A binder for the PTS EIIA type-4 domain-containing protein of Dolosigranulum pigrum faced a mixed chemical problem. The site offered nonpolar helical side chains interspersed with acids and lysines, so a partner had to cover the greasy surface without stranding the charges beside it.

Target sequence: MLGILVTGHGKFSEGLLHSLEMIAGKKNNVKNVIFEENMNLEVYTETINQSIKYFQETYDGVVVLTDLKGGTPFNVSLMESQSLSHVEVLAGANLPMLIEGTMKSEFYDSVEKLAKELVITGKTGVERGVIDSKDDETVIEEDGI

Starting binder, a 78-residue miniprotein: SERARLERLYRDLIRRIREAKAASDDPELFDKFIEKATRLYEKAMAGVETGNEADIAEFVQYRRFMRIALPIDGARNQ

Structure prediction before any mutation:
């Protein structure tokens, strides 16, 4: 079982986690850390370090989902994971990555495998909306989602 | 009936897991998802007899979550 840590600017991680919980319910292996504009960088860094270590001790590793490549959440997470094993840090996270990551995290034990798959998920989860004349999948909707 | 509804949801869930399994590099991990889906389905069906709405809701929520989380038609593995 793997952990998932979501971190980003402002309410990024809070919003993603809330959306996940609406869809999947509360998941003990999925947590967030907020990066606020006025936050002490040392406090943020220590919080990230302690969160990563918690997941290493409690699970088989952790995937860290961050908002922006080169932003503070990404850079701090990458730096704090440098000397640690079973940690993967991703940037450009979106809700499809968090949802599929949460599903797979229950039974996956390879952080590297999960991280590589979630990169694909994140890219393919971004689509331009079009109207399709085929609606086979809409016929199976039984619960109004 | 509610039994018929739960059975349709279960068949759809198992079909989706099996499609994802067939497209996976590690299909044995997906057998664990089948086991969990089946266990929750069996609890939900027993809950119809006993009036246990929580067990029914757990299965329906799990099927909803899995439907959103699983790749559609294996296209994501291409």
């Amino acid at each position: 079982m793997l952990g998932i840590l979501v971190t980003g600017h402002g309410k990024f991680s809070e919003g993603l986690l809330h959306s996940l919980e609406m869809i999947a319910g509360k998941k003990n292996n999925v947590k967030n850390v907020i990066f606020e504009e006025n936050m002490n960088l040392e406090v943020y860094t220590e919080t990230i370090n302690q969160s990563i270590k918690y997941f290493q001790e409690t699970y088989d590793g952790v995937v860290v989902l961050t908002d922006l490549k080169g932003g503070t959440p990404f850079n701090v997470s990458l730096m704090e994971s440098q000397s640690l094993s079973h940690v993967e840090v991703l940037a450009g996270a979106n809700l499809p990555m968090l949802i599929e990551g949460t599903m797979k995290s229950e039974f996956y034990d390879s952080v590297e495998k999960l991280a590589k798959e979630l990169v694909i998920t994140g890219k393919t989860g971004v689509e331009r909306g079009v109207i399709d004349s085929k609606d086979d999948e809409t016929v199976i909707e039984e619960d109004g989602i | 009936s509610e039994r018929a509804r739960l059975e349709r949801l279960y068949r759809d869930l198992i079909r989706r897991i099996r499609e994802a399994k067939a497209a996976s590099d590690d299909p044995e991990l997906f057998d664990k998802f089948i086991e969990k889906a089946t266990r929750l389905y069996e609890k939900a069906m027993a809950g119809v007899e006993t009036g246990n709405e929580a067990d029914i809701a757990e299965f329906v929520q799990y099927r909803r979550f899995m439907r959103i989380a699983l790749p559609i038609d294996g296209a994501r593995n291409q």

The binder approached with its second and third helices. Every structure and binding outcome here came from computation, and nothing was measured. All substitutions were in the binder, and each variant was made from, and compared with, the best design so far.

## Variant 1: F33L, R63Y, D73Y

F33, in helix 2, rested on target M103 and F107, while R63 and D73, in helix 3, had no stable partners. Taken together, the substitutions appeared neutral for predicted binding, and the starting design was retained. L33 kept both contacts, suggesting that an aromatic ring was unnecessary there. Y73 reached target K104, and Y63 grazed target D143.

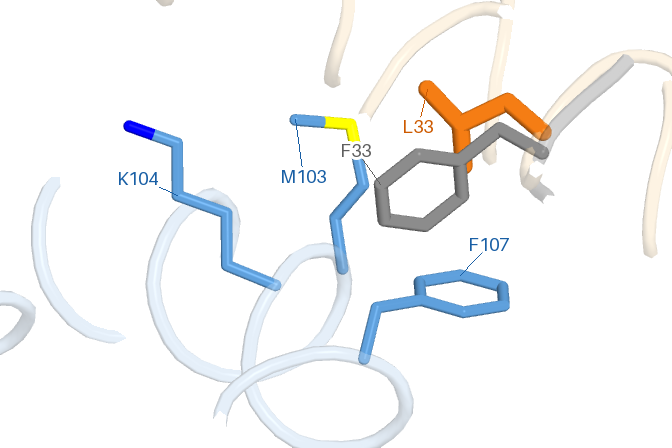
F33L beside target M103, K104 and F107, with the old side chain gray, the new one orange and target residues blue. Dashes in these pictures mark polar contacts in a single prediction; the discussion ignores those that don't recur across predictions.

## Variant 2: L9A, A69R

L9 lay in helix 1, off the interface, and A69 in helix 3 sat against target I99 and M103. The variant was predicted to bind far less strongly than the starting design. No reliable complex emerged. A long, charged arginine may not have fitted the nonpolar space around alanine, although shortening L9 could also have loosened the binder's fold.

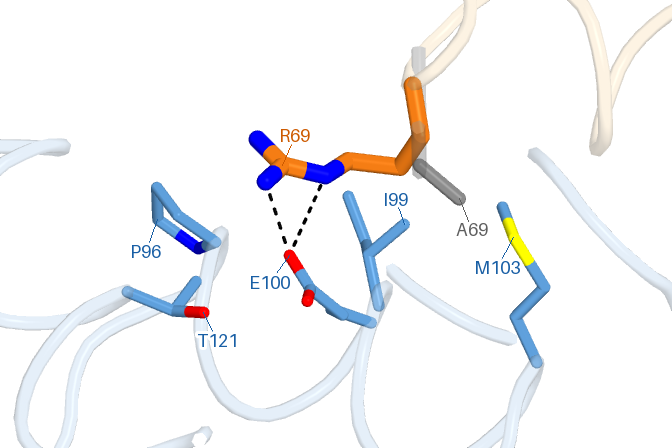
A69R near target I99, E100 and M103.

## Variant 3: F33L, G74A

F33 again gave up its ring over target M103 and F107, and G74, in helix 3, had no regular contact. The variant gained predicted affinity and became the best design so far, carrying both substitutions forward. L33 preserved the packing, and binder I72 now met target P96 and I99. A74 stayed off the target, but alanine favors helices more than glycine does and may have steadied this segment. Since F33L had also appeared in a neutral variant, G74A was a plausible, unproven contributor.

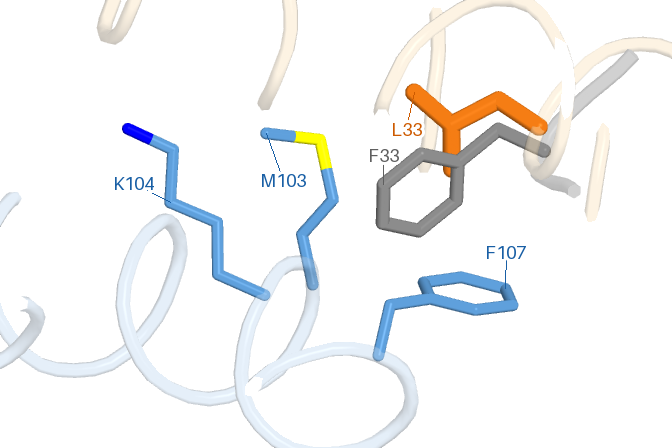
F33L with target M103, K104 and F107.

## Variant 4: R8Y, F65Y

R8 in helix 1 had no target partner, whereas F65 in helix 3 nestled among target A24, I99, T102 and M103. Once the substitutions were introduced, the modelled interaction weakened greatly. Y8 remained off the interface. Y65 hydrogen-bonded to the backbone of target M103 but left T102, and binder I72 lost its packing. Accommodating a hydroxyl in this largely nonpolar spot may have displaced the helix.

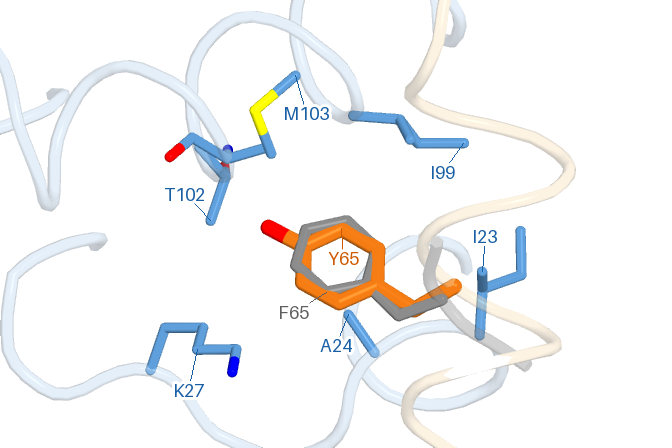
F65Y among target A24, I99, T102 and M103.

## Variant 5: A23R, D73Y

Binder A23, in helix 1, made no lasting contact. D73 now lay against target E100 and M103, close to the like charge of E100, and formed a salt bridge with target K104. With these substitutions, predicted binding went down. R23 found no partner, and Y73 touched only K104. The ring may have surrendered the salt bridge without enough packing in return, though A23R could have contributed.

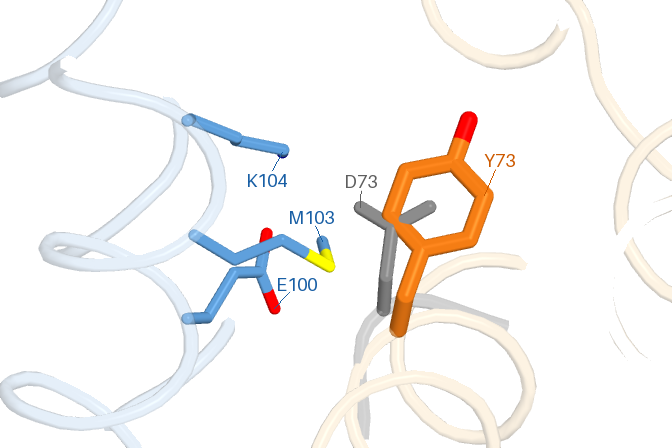
D73Y beside target E100, M103 and K104.

## Variant 6: L33A, K36E, F65W

L33 covered target M103 and F107. K36, also in helix 2, leaned on target F107 and paired with E106, while F65 occupied its site by target A24, I99, T102 and M103. The combination appeared to disfavor binding strongly in the prediction. A33 only brushed F107, E36 disengaged, and W65 traded I99 for target K27 and E106. Lost nonpolar cover, a reversed charge and an oversized ring were all plausible causes.

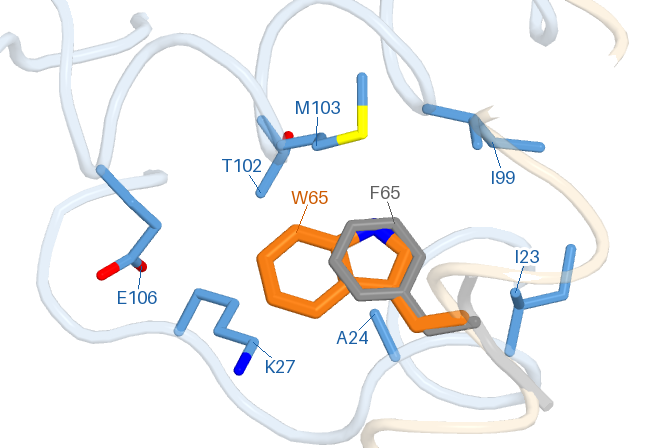
F65W near target A24, K27, I99, M103 and E106.

## Variant 7: L29F, F65L

L29 in helix 2 touched target K104, F107 and Y108, and F65 spanned target A24, I99, T102 and M103. The variant was expected to bind about as strongly as the best design so far, which stayed in place. L65 retained only A24, but F29 added target M103, and binder A69 and L70 settled onto target I99 and M103. Packing gained nearby may have offset that lost at position 65.

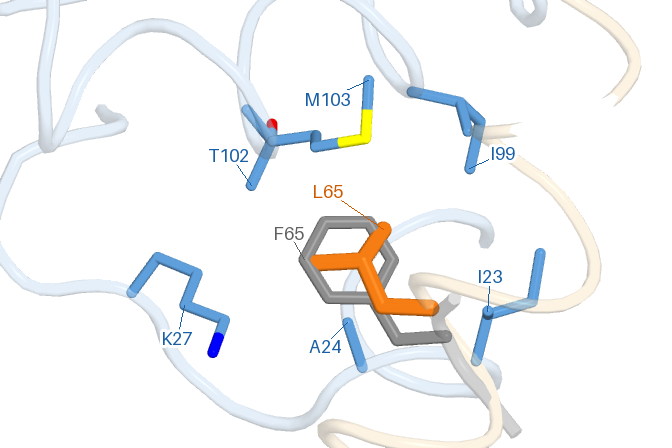
F65L near target A24, I99, T102 and M103.

## Variant 8: R8F, R64S, R76E

R8 had no partner. In helix 3, R64 formed a salt bridge with target D143, and R76 paired with target E100 and E117 while lying against I120. The variant lost predicted affinity. F8 made no contact, S64 kept a hydrogen bond to D143, and E76 disengaged. Removing positive charges that faced acidic residues was the likeliest cost.

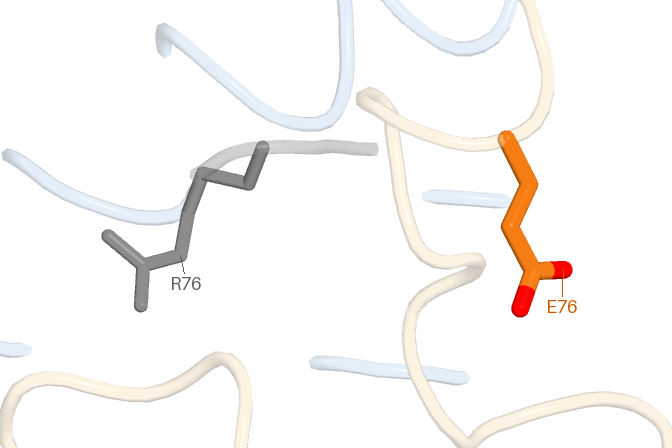
R76E, with the old binder laid onto the new pose and no target residue near enough to draw.

## Variant 9: D26N, L29Q

D26, in the loop before helix 2, paired with target K113, and L29 lay on target K104, F107 and Y108. After both became amides, the computed interaction weakened sharply. N26 scarcely reached K113. Q29 hydrogen-bonded to Y108 but left K104, and binder K36 lost its packing. The new hydrogen bond apparently could not replace an ion pair and a nonpolar side chain.

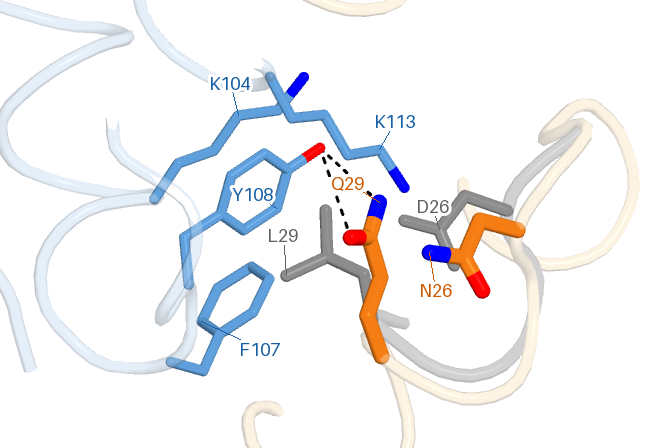
L29Q and D26N with target K104, F107, Y108 and K113.

## Variant 10: Q61V, M66L, D73R

Along helix 3, Q61 touched target A24, M66 touched target M103, and D73 paired with target K104. With these substitutions, predicted binding fell steeply. The binder could not be placed with confidence, so the cause remained uncertain. Arginine might have repelled K104, and valine is a poor helix former.

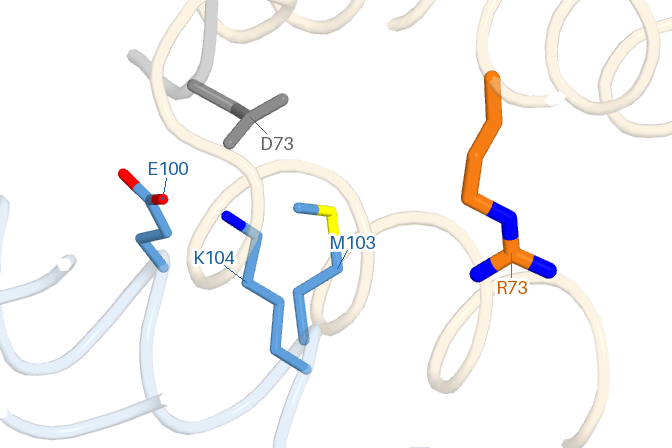
D73R near target E100, M103 and K104, with the variant laid onto the earlier design's pose.

## Variant 11: K32Y, Q61N, R67K

K32 in helix 2 rested on target F107, and Q61 on target A24. R67 in helix 3 lay against target E141 and hydrogen-bonded to the backbone of target I145. Together the substitutions appeared to disfavor modelled binding. Y32 touched F107 and hydrogen-bonded to target E106, but binder L33 and K36 lost F107, and N61 and K67 both disengaged. The tyrosine may have crowded its neighbors while the shorter side chains fell out of reach.

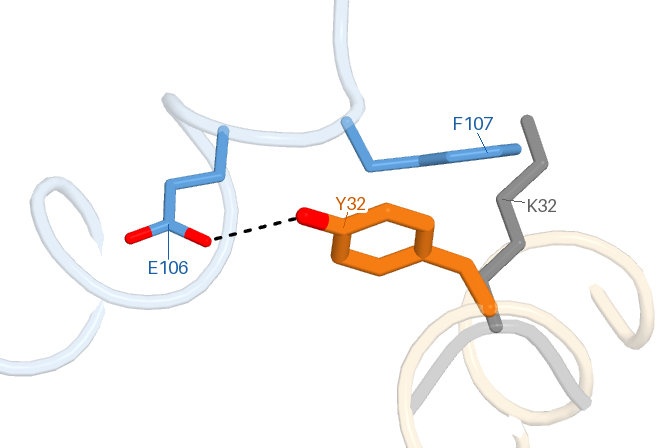
K32Y beside target E106 and F107.

## Variant 12: D26Y, K32Y, R63H

D26 paired with target K113, K32 touched target F107, and R63 now formed a salt bridge with target E141. The variant was predicted to bind much less strongly than the best design so far. It yielded no dependable structure of the complex. Giving up ion pairs on both flanks was a possible reason, as was the bulk of the tyrosines.

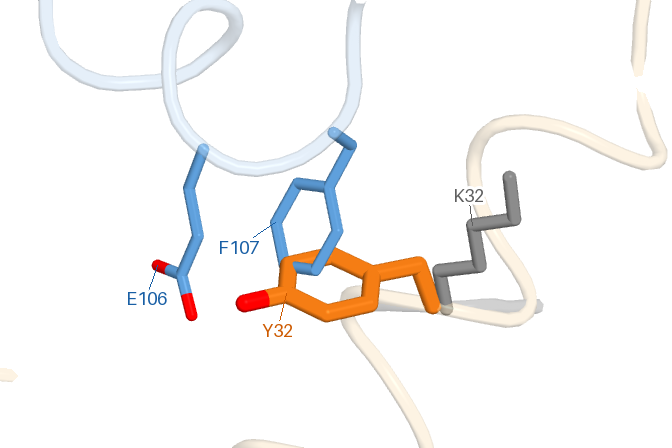
K32Y near target E106 and F107, with the variant laid onto the earlier design's pose.

## Variant 13: M66K, A75E

M66 rested on target M103, and A75, late in helix 3, grazed target T124. The variant lost much of its predicted affinity. K66 still touched M103, but binder L33 no longer did, and E75 approached target E127. A charge beside the nonpolar center and repulsion between acids could each have been costly.

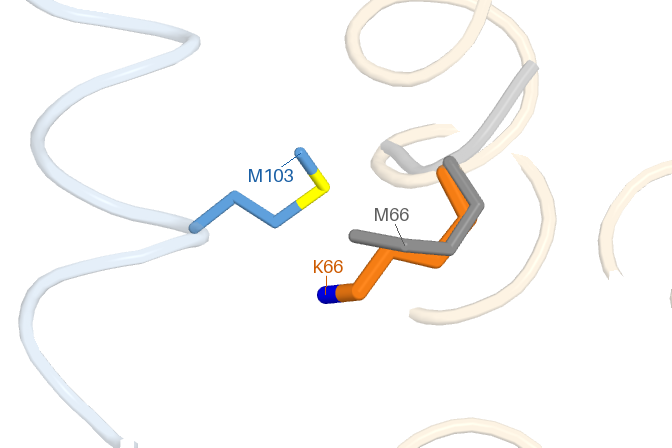
M66K against target M103.

## Variant 14: K36N, R67E, A69E

K36 paired with target E106, R67 engaged target E141 and I145, and A69 sat on target M103. Once these were replaced, the modelled interaction became far weaker. N36 hardly reached E106, and E67 let go. E69 hydrogen-bonded to the backbone of target E100 but lay near its negative side chain. All of the changes made the binder more negative opposite target acids, a likely mismatch.

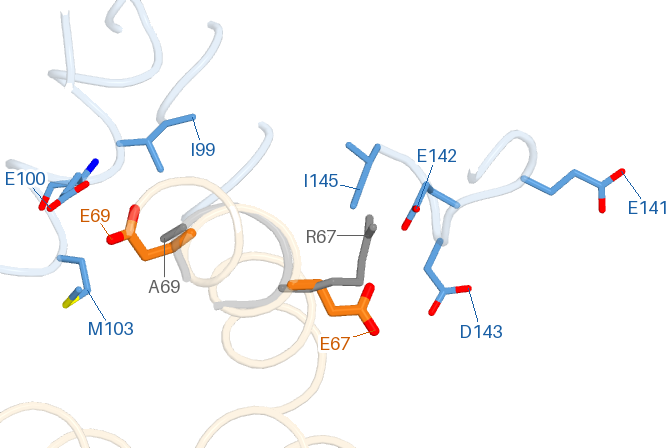
A69E and R67E near target E100, M103, E141, D143 and I145.

## Variant 15: R67K, R76L

R67 held the backbone of target I145, and R76 bridged target E100 and E117. With these substitutions, computed binding went down. K67 exchanged its backbone hydrogen bond for salt bridges with target E141 and D143, while L76 lay on target I120 and T121 without any ion pair. As with R76E, the result suggested that position 76 benefited from positive charge, though neither variant isolated it.

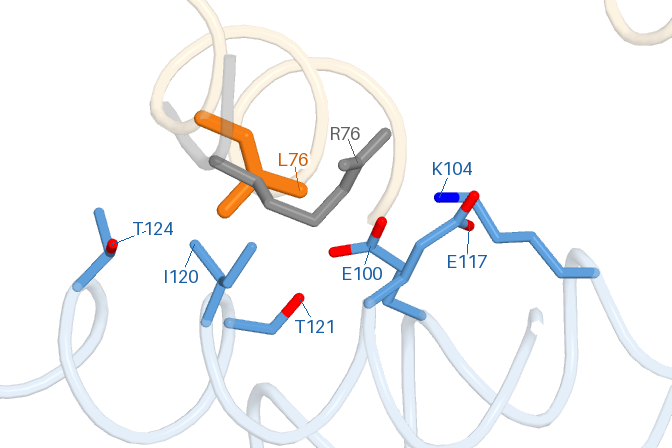
R76L with target E100, E117, I120 and T121.

## Variant 16: A20S, R63Y, D73Y

A20 in helix 1 had no target contact, while R63 and D73 paired with target E141 and K104, respectively. The set appeared to disfavor predicted binding. S20 stayed off the target, Y63 skimmed target D143, and Y73 touched only K104. The same tyrosines had been tolerated in variant 1, perhaps because there they had replaced no established salt bridges.

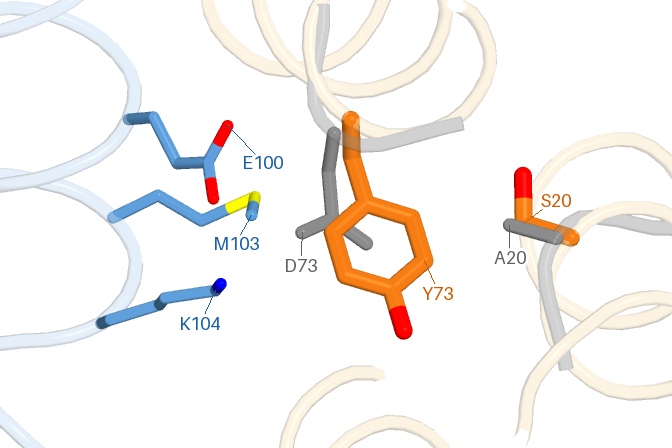
D73Y and A20S, shown with target E100, M103 and K104.

## Variant 17: R63E, A75G

R63 paired with target E141, and A75 lightly touched target T124. The variant was expected to bind less strongly than the best design so far. Neither new residue held a contact, and binder I72 slipped off target P96 and I99. Charge reversal probably broke the ion pair, and glycine may have loosened the end of the helix.

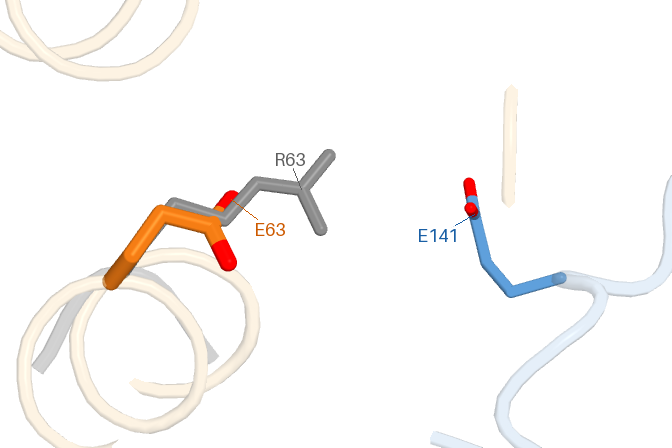
R63E near target E141.

## Variant 18: K32G, P71A, D73Y

K32 rested on target F107, and P71 lay within helix 3 without a target partner. D73 paired with target K104 beside the like charge of E100. The variant gained predicted affinity, and all three substitutions were kept. Y73 now spread across target E100, M103 and K104. G32 only grazed F107, but binder E28 moved onto it as L29 withdrew. A71 made no contact, yet replacing proline may have regularized the helix and seated the tyrosine more fully than before. No variant separated these effects.

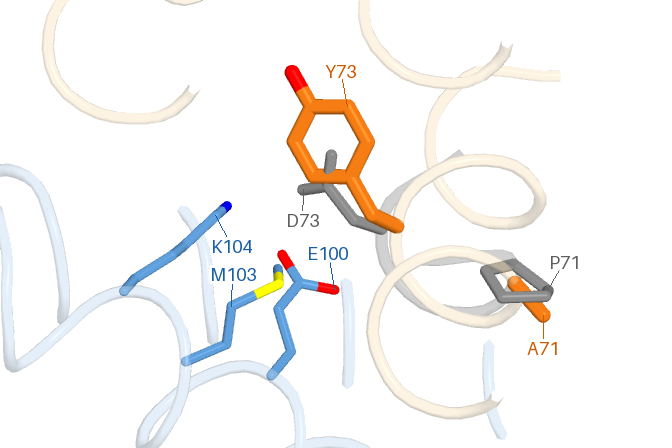
D73Y and P71A, shown with target E100, M103 and K104.

## What the predictions favored

The best design overall was variant 18, carrying K32G, F33L, P71A, D73Y and G74A. It had a confidently modelled interface and was predicted to bind far better than the start.

Final sequence: SERARLERLYRDLIRRIREAKAASDDPELFDGLIEKATRLYEKAMAGVETGNEADIAEFVQYRRFMRIALAIYAARNQ

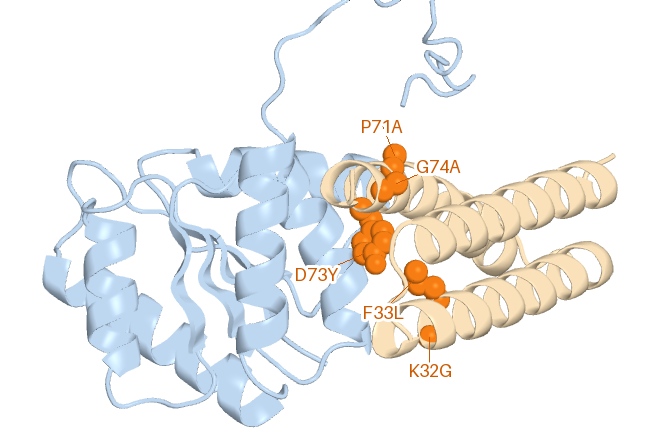
The final complex, with the target pale blue, the binder pale orange and side chains that differ from the start as orange spheres.

The predictions favored a nonpolar center over target I99, M103 and F107, supplied by binder L29, L33, F65, M66, I68, A69, L70 and I72. Phenylalanine suited position 65, and leucine was tolerated there alongside L29F. Position 69 was best left small and uncharged. Tyrosine at 73 appeared in an improved design only when it also covered target E100 and M103. Both improvements included an alanine replacing glycine or proline in helix 3, suggesting that helix shape mattered too.

Around this center, the predictions favored complementary charges: binder D26 and E28 toward target K113, K36 toward target E106, R76 toward target E100, and R63, R64 and R67 toward the target's acidic tail at E141 and D143. Although most substitutions were assessed only in combination, the modelled results argued against removing or reversing these charges, placing polar or charged groups at 29, 65, 66 or 69, and adding bulk at 32 or 65.